# Substitutions in a minibinder against MraZ

This site on the transcriptional regulator MraZ, from an Alphaproteobacteria bacterium, poses a mixed chemical problem. Methionines, phenylalanines and aliphatic side chains lie among arginines and glutamates, so a binder has to cover nonpolar surface while leaving charged groups access to water or a partner. All structures and binding outcomes here come from computation, with no experiment behind them.

Target sequence: MSLFLSTFVNRIDAKGRVSVPGAFRAALADRAAPGVSAGVVLMRSPVHAALEGFAPAMMDEIAARLDQFPLFSPEQDHLAAATFGECVALGFDAQGRIGLPAELAAHAQITDTVAFVGMGRKFQMWNPQRWSGQRDAASKAVKAQGLTLPKVP

Starting binder, 64 residues in four helices: MSLFEEAKEILRRPPTPEDVRRLEEIREEMIAQGISPALVAYAFMLFMMGEDDEEELEEAARRQ

Co-folded model of the target and the binder:
């Protein structure tokens, strides 16, 4: 299963569309069922002024996990609403672009360019200048913790 | 073990009835501590996906 790797910066066109990097489109397609068109699911990040991006198949996995909870449990209802109620499913056009909804762009403070940031099993979309600052802070935190990294079991 | 770490461990395995009860208690405690329900649900979603973002999630919770 392909991972979302690397960072790419693309421009948003006058119609609010942005090309999803070819490597990310390939990873999304690899996760799609045979014969099913690849797409992407986006949501607002509650942690950052950024967007979270997932393969549609990831939403199916989450739904299957939620089905393991008792029917009508508060946890099932709460997670379903926050997960499925906040997500937007988007398809690619013939040139591999998505139309970025204005509400999502506003949340991420995205105007003319987007940083697509690979996170392994998901990716994020950022204002590139803000991502530059976030990357620097994360790099400093890793260096400060370099001697205390968790051991793998 | 923090509430986030405990929730992560539960959400990475098929839940027993005791796990479901404990997860409900964890959610209620997080909300009682002032963590927004949206952030709690997001954290649980990430843990179900296999993400290890406890420190960042705890930081975000303190900012709310």
């Amino acid at each position: 299963m392909s991972l979302f790797l690397s960072t790419f910066v693309n421009r948003i066109d006058a119609k609010g569309r942005v090309s999803v990097p070819g490597a990310f489109r390939a990873a999304l397609a690899d996760r799609a069922a045979p014969g099913v068109s690849a797409g992407v699911v986006l949501m607002r990040s509650p942690v950052h002024a950024a967007l979270e991006g997932f393969a549609p198949a990831m939403m199916d996995e989450i739904a299957a996990r939620l089905d393991q909870f008792p029917l009508f449990s508060p946890e099932q209802d709460h997670l379903a609403a926050a997960t499925f109620g906040e997500c937007v499913a988007l398809g690619f056009d013939a040139q591999g672009r998505i139309g970025l909804p204005a509400e999502l762009a506003a949340h991420a403070q995205i105007t003319d360019t987007v940083a697509f940031v690979g996170m392994g099993r998901k990716f994020q979309m950022w204002n590139p200048q803000r991502w530059s600052g976030q990357r620097d802070a994360a790099s400093k935190a890793v260096k400060a913790q370099g001697l205390t990294l968790p051991k793998v079991p | 073990m923090s509430l986030f770490e405990e929730a992560k461990e539960i959400l990475r395995r098929p839940p027993t009835p005791e796990d479901v009860r404990r997860l409900e208690e964890i959610r209620e405690e997080m909300i009682a501590q002032g963590i927004s329900p949206a952030l709690v649900a997001y954290a649980f979603m990430l843990f179900m996906m296999g993400e290890d973002d406890e420190e960042e999630l705890e930081e975000a919770a303190r900012r709310q």

A script picks the substitutions, and each candidate is built on and compared with the best design so far. "Position" always refers to the binder.

## Candidate 1

The substitutions are A to Q at position 38 and M to V at position 49, both in helix 3. The alanine grazes target P46; the methionine rests against target F54, M58 and I62, with a backbone hydrogen bond to R121.

I'd call the pair a predicted winner for binding, and both carry forward. The valine keeps that bond and trades target F54 for E61, the glutamine still only grazes P46, and binder E51 now meets target R121. A compact side chain may fit better here, though neither substitution is tested alone.

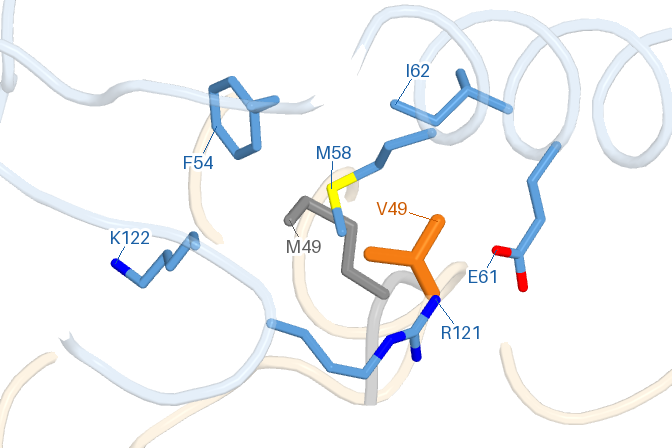
M to V at position 49, with the old side chain gray, the new one orange, and target residues including F54, M58, E61, I62 and R121 blue. In every panel, a dashed line is a polar contact in that particular model; the text follows the consensus of the predictions, so the two can differ.

## Candidate 2

The loop after helix 1 takes P to Q at position 14 and P to T at position 15. Both prolines lie against target Q68, and the second also meets F69.

The predicted outcome for binding is essentially no change, and the prolines stay. Both replacements brush target Q68, with the threonine also skimming R65 and F69. Looser packing seems tolerable in this loop.

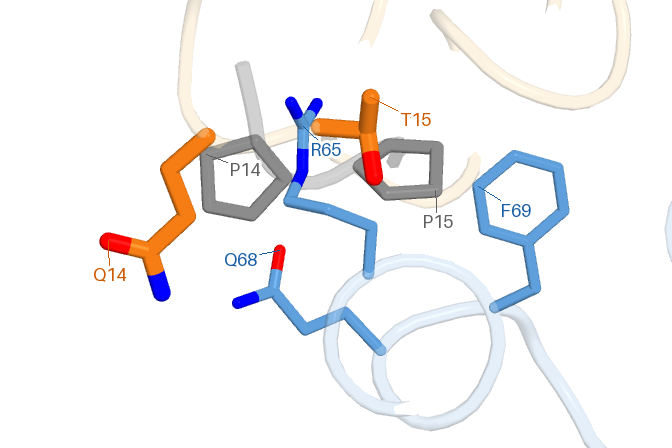
P to Q at position 14 and P to T at position 15, with target R65, Q68 and F69.

## Candidate 3

Helix 3 takes L to M at position 39 and M to Q at position 48. The original residues contact target P46 and L66, respectively.

This variant is predicted to be strongly affinity-reducing and is dropped. It has no reliable bound structure from which to read contacts. A polar amide may suit target L66 poorly, but the other substitution could contribute.

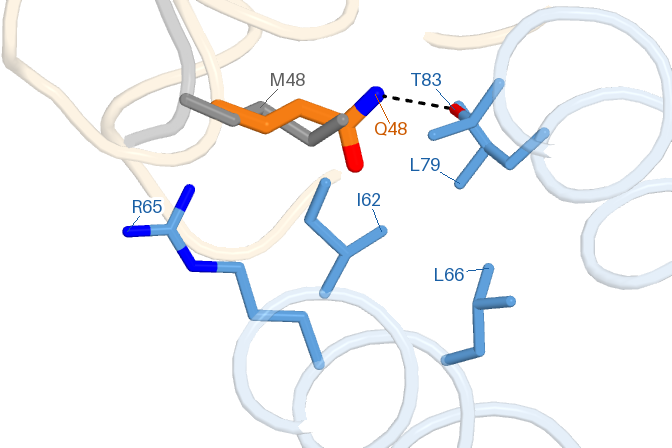
M to Q at position 48, with target I62, R65, L66 and L79.

## Candidate 4

The single substitution is A to G at position 41 in helix 3, where alanine lightly touches target L79 and A82.

I'd call this a winner for modelled binding, and it is kept. Glycine makes only faint contact with target A82 and T83. Although glycine usually destabilizes helices, losing the methyl group may let this one settle more comfortably against the target.

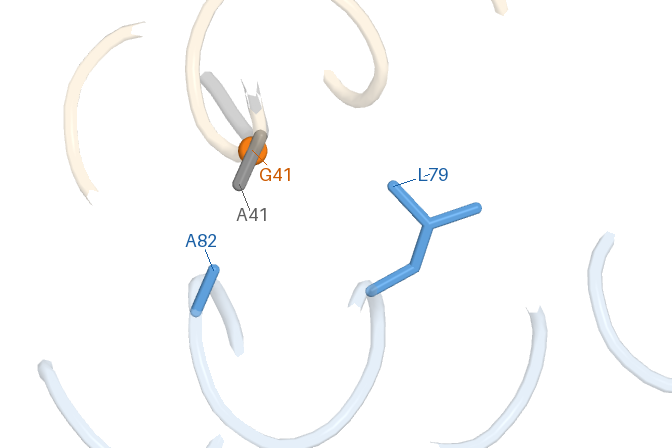
A to G at position 41, with target L79 and A82.

## Candidate 5

Helix 3 takes M to V at position 45 and M to D at position 48. The first methionine sits among target F54, I62 and T83; the second lies against R65 and L66, with a backbone hydrogen bond to R65.

The computed outcome for binding is a steep decline, so neither stays. No trustworthy complex emerges. Valine may lack the necessary reach, and aspartate would bring charge beside target L66.

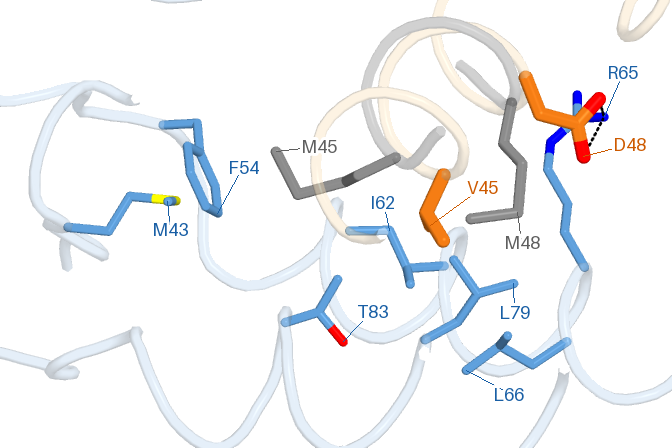
M to V at position 45 and M to D at position 48, with target F54, I62, R65, L66 and T83.

## Candidate 6

The substitution is E to Q at position 51, in the loop after helix 3. The glutamate leans on target R121 and forms a salt bridge with it.

The variant is predicted to be affinity-neutral and is not adopted. Glutamine loses the salt bridge but contacts target R121 and M58, while binder V49 gains contact with target I62. Added packing may offset the lost charge pair.

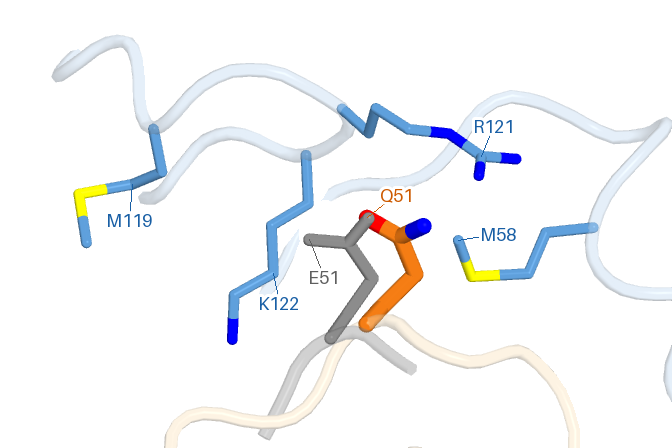
E to Q at position 51, with target M58, M119, R121 and K122.

## Candidate 7

This candidate combines E to R at position 24, in helix 2, with L to M at position 39. The glutamate contacts target P74 and E75, and the leucine P46.

I'd call the pair a predicted loser for binding, and it is set aside. Arginine forms a salt bridge with target E75 and methionine reaches P46 and V47. Other packing appears too, although binder V20 leaves target F69. These mostly attractive contacts do not explain the decline.

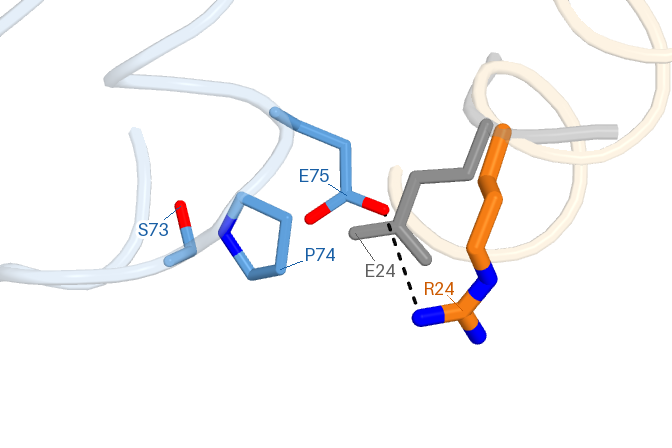
E to R at position 24, with target S73, P74 and E75.

## Candidate 8

The substitutions are Q to A at position 38 and D to I at position 52. The glutamine skims target P46 and E86; the loop aspartate has no lasting target contact.

The expected outcome for binding is a decline, and neither is kept. Alanine grazes target P46, isoleucine grazes P153, and binder E56 loses its packing against target V47. A branched hydrophobe may suit the loop poorly, or the glutamine may matter more than its contacts suggest.

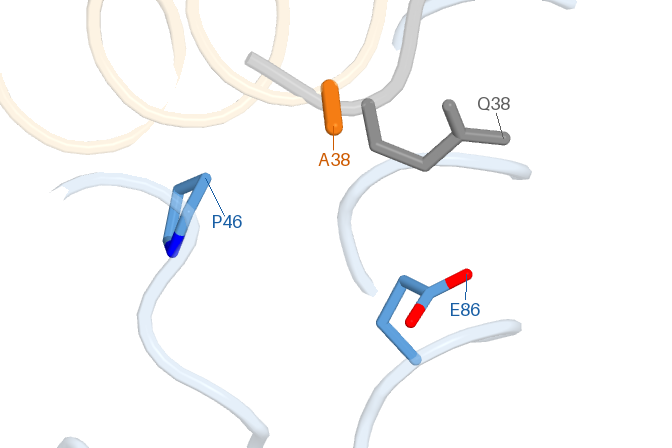
Q to A at position 38, with target P46 and E86.

## Candidate 9

Here L to K at position 11, in helix 1, accompanies E to L at position 24. The original leucine meets target F69 and has a backbone hydrogen bond to R65; the glutamate lies against P74 and E75.

The variant is computed to be sharply affinity-reducing and is discarded. Its placement on the target is uncertain. Lysine near target R65 and F69 could be unfavorable, as could leucine beside the charged E75.

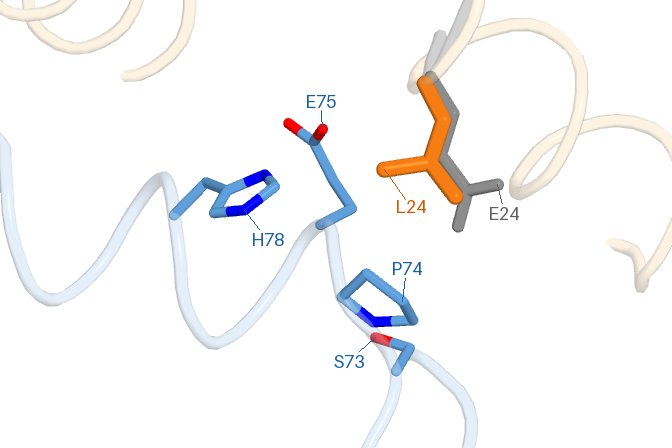
E to L at position 24, with target P74, E75 and H78.

## Candidate 10

Two acidic side chains shorten: E to D at position 51 and E to D at position 56. The first glutamate pairs with target R121; the second, in helix 4, touches V47 and hydrogen-bonds to H48.

I'd call this neutral for predicted binding, and the glutamates stay. Binder D51 touches target R121 without a salt bridge, binder D56 disengages, and binder P14 gains contact with target Q68. The lost polar links appear dispensable.

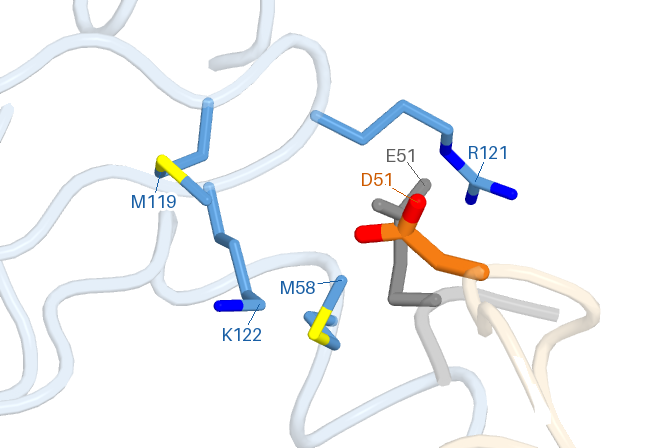
E to D at position 51, with target M58, M119, R121 and K122.

## Candidate 11

Helix 1 takes R to H at position 12, where arginine only brushes target R65.

The modelled outcome for binding is about the same, so arginine remains. Histidine brushes the same residue, and binder P14 picks up target Q68. This side chain probably contributes little to the interface.

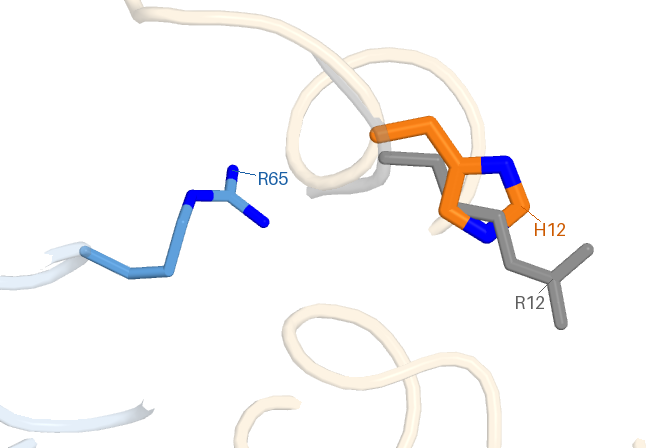
R to H at position 12, with target R65.

## Candidate 12

The substitutions are M to L at position 48 and D to G at position 52. Methionine contacts target R65 and L66, with a backbone hydrogen bond to R65; aspartate has no regular target partner.

This variant is predicted to be affinity-enhancing, and both carry forward. Leucine keeps those contacts and adds target F69, while glycine stays clear. Binder P14 and V49 gain packing, whereas binder V20 loses target F69 and binder E56 loses target V47 and H48. Leucine may fill the nonpolar patch better, consistent with the declines involving glutamine and aspartate there, but glycine could also ease the loop.

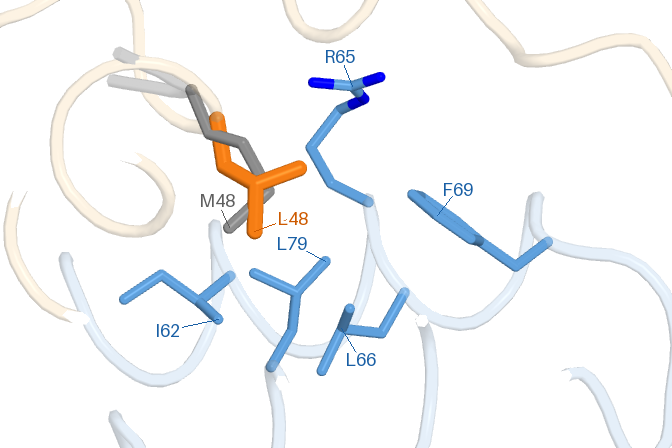
M to L at position 48, with target R65, L66 and F69.

## Candidate 13

Helix 2 takes I to L at position 31, and helix 4 takes E to L at position 54. Neither original residue consistently touches the target.

I'd call the pair a winner for computed binding, and both are retained. Neither leucine engages the target. Binder L46 now meets target K122, binder Y42 loses its hydrogen bond to that lysine, and binder E56 regains target V47 and H48. The effect is presumably indirect, perhaps through packing among the binder's helices.

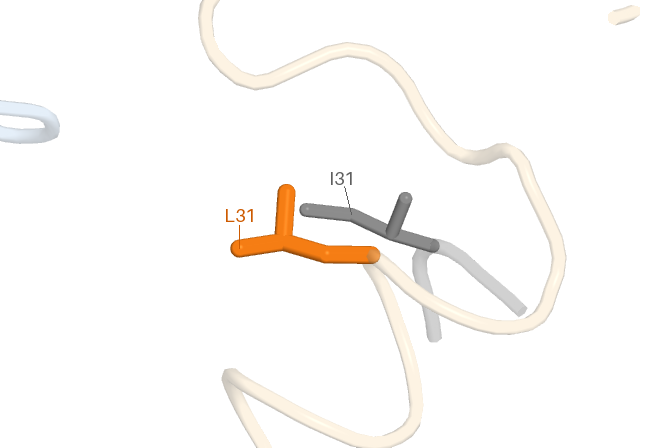
I to L at position 31, with no target residue near enough to draw.

## Candidate 14

The substitutions are M to H at position 45 and Q to M at position 64. The original methionine nestles among target M43, F54, I62 and T83; the terminal glutamine grazes P46.

The predicted outcome for binding is a large decline, and both are dropped. Histidine keeps target I62 and T83 but loses M43 and F54, while the terminus still grazes P46. The likelier cause is a rigid, polar ring replacing a flexible hydrophobe, though it is not isolated.

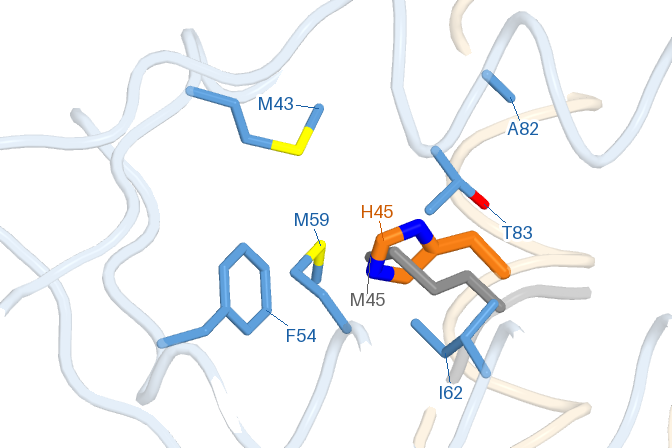
M to H at position 45, with target M43, F54, I62 and T83.

## Candidate 15

This candidate pairs L to V at position 11 with L to E at position 39. The first leucine contacts target F69, with a backbone hydrogen bond to R65; the second covers P46.

The variant is expected to be affinity-reducing and is not kept. Valine preserves those contacts, but glutamate meets target V47 in place of P46, and the binder shifts. Binder F44 trades target L79 for L71, binder R13 loses its backbone bond to target R65, and binder E56 leaves target V47. Charge on a nonpolar loop surface may drive the shift.

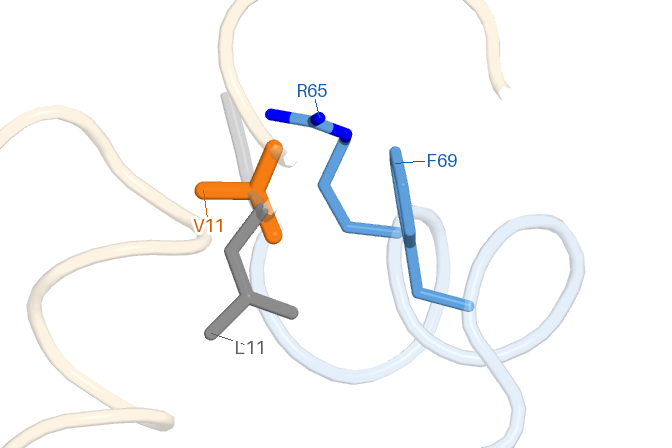
L to V at position 11, with target R65 and F69.

## Candidate 16

Helix 3 takes G to A at position 41 and L to P at position 46. Glycine skims target T83, and leucine lies against K122.

I'd call this a heavy loser for predicted binding, and it is discarded. No dependable bound arrangement is found. Proline probably disrupts the helix; alanine was less favored in candidate 4, but earlier designs docked with it.

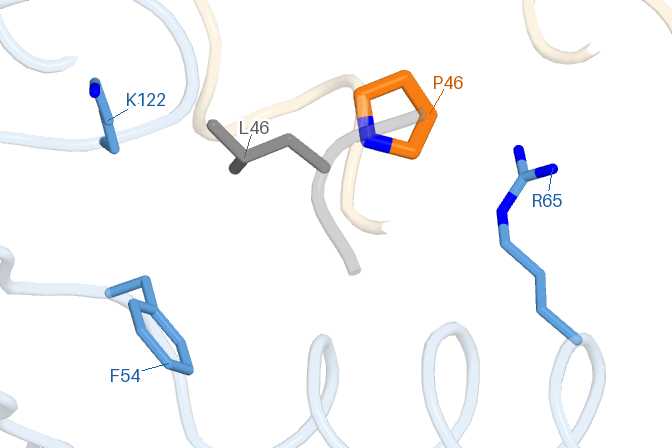
L to P at position 46, with target F54, R65 and K122.

## Candidate 17

The substitutions are P to F at position 15 and L to V at position 46. Proline rests on target Q68 and F69, and leucine on K122.

The computed outcome for binding is a large decline, and neither stays. Phenylalanine adds target R65, valine loses steady contact, and binder E51 swaps its salt bridge for a hydrogen bond to the backbone of target R121. Valine's shorter reach and lower helix propensity may be responsible, or the bulky ring may strain the loop.

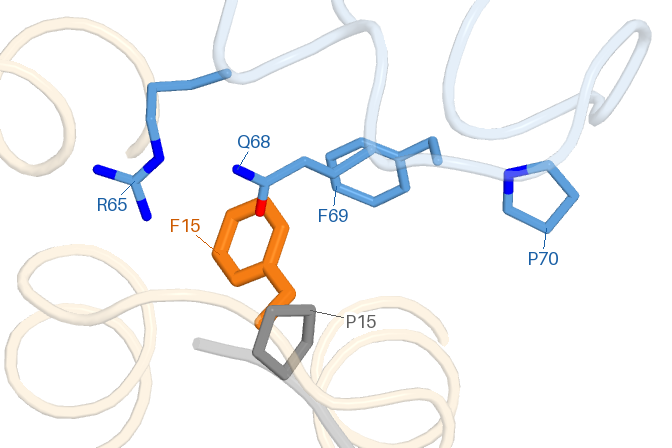
P to F at position 15, with target R65, Q68, F69 and P70.

## The resulting design

Candidate 13 is the best overall, with a confidently modelled interface and far better predicted binding than the start. Its substituted residues are L31, Q38, G41, L48, V49, G52 and L54.

Final sequence: MSLFEEAKEILRRPPTPEDVRRLEEIREEMLAQGISPQLVGYAFMLFLVGEGDLEELEEAARRQ

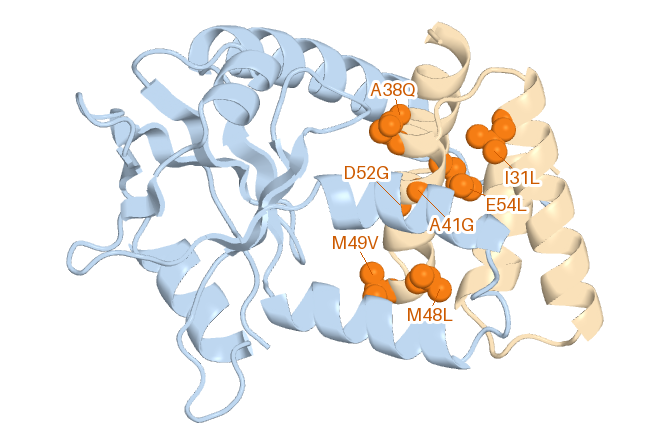
The final complex, with the target pale blue, the binder pale orange and side chains that differ from the start as orange spheres.

## What this target wants

The predictions favor an intact, largely nonpolar helix 3 at the center of the interface. It presents a long, flexible methionine at position 45 to target M43, F54, I62 and T83, leucine at 48 to target R65, L66 and F69, and compact valine at 49 to target M58, E61 and I62. Leucines at positions 39 and 46 cover target P46 and K122. Glycine at position 41 is the only improvement isolated by a single substitution. Binder Y42, hydrogen-bonded to target E52, and binder F44, against target L79, add aromatic contacts but were never varied.

Binder L11 and P15 flank the helix at target F69, and backbone hydrogen bonds engage target R65 and R121. Side-chain polar links at positions 51 and 56 appear optional, while residues away from the interface can still matter.

With the caveat that these substitutions came in pairs, the predictions disfavor polar or charged residues at positions 39, 45 and 48, valine at 45 or 46, and proline within helix 3. An added salt bridge is not by itself a sign of better predicted binding.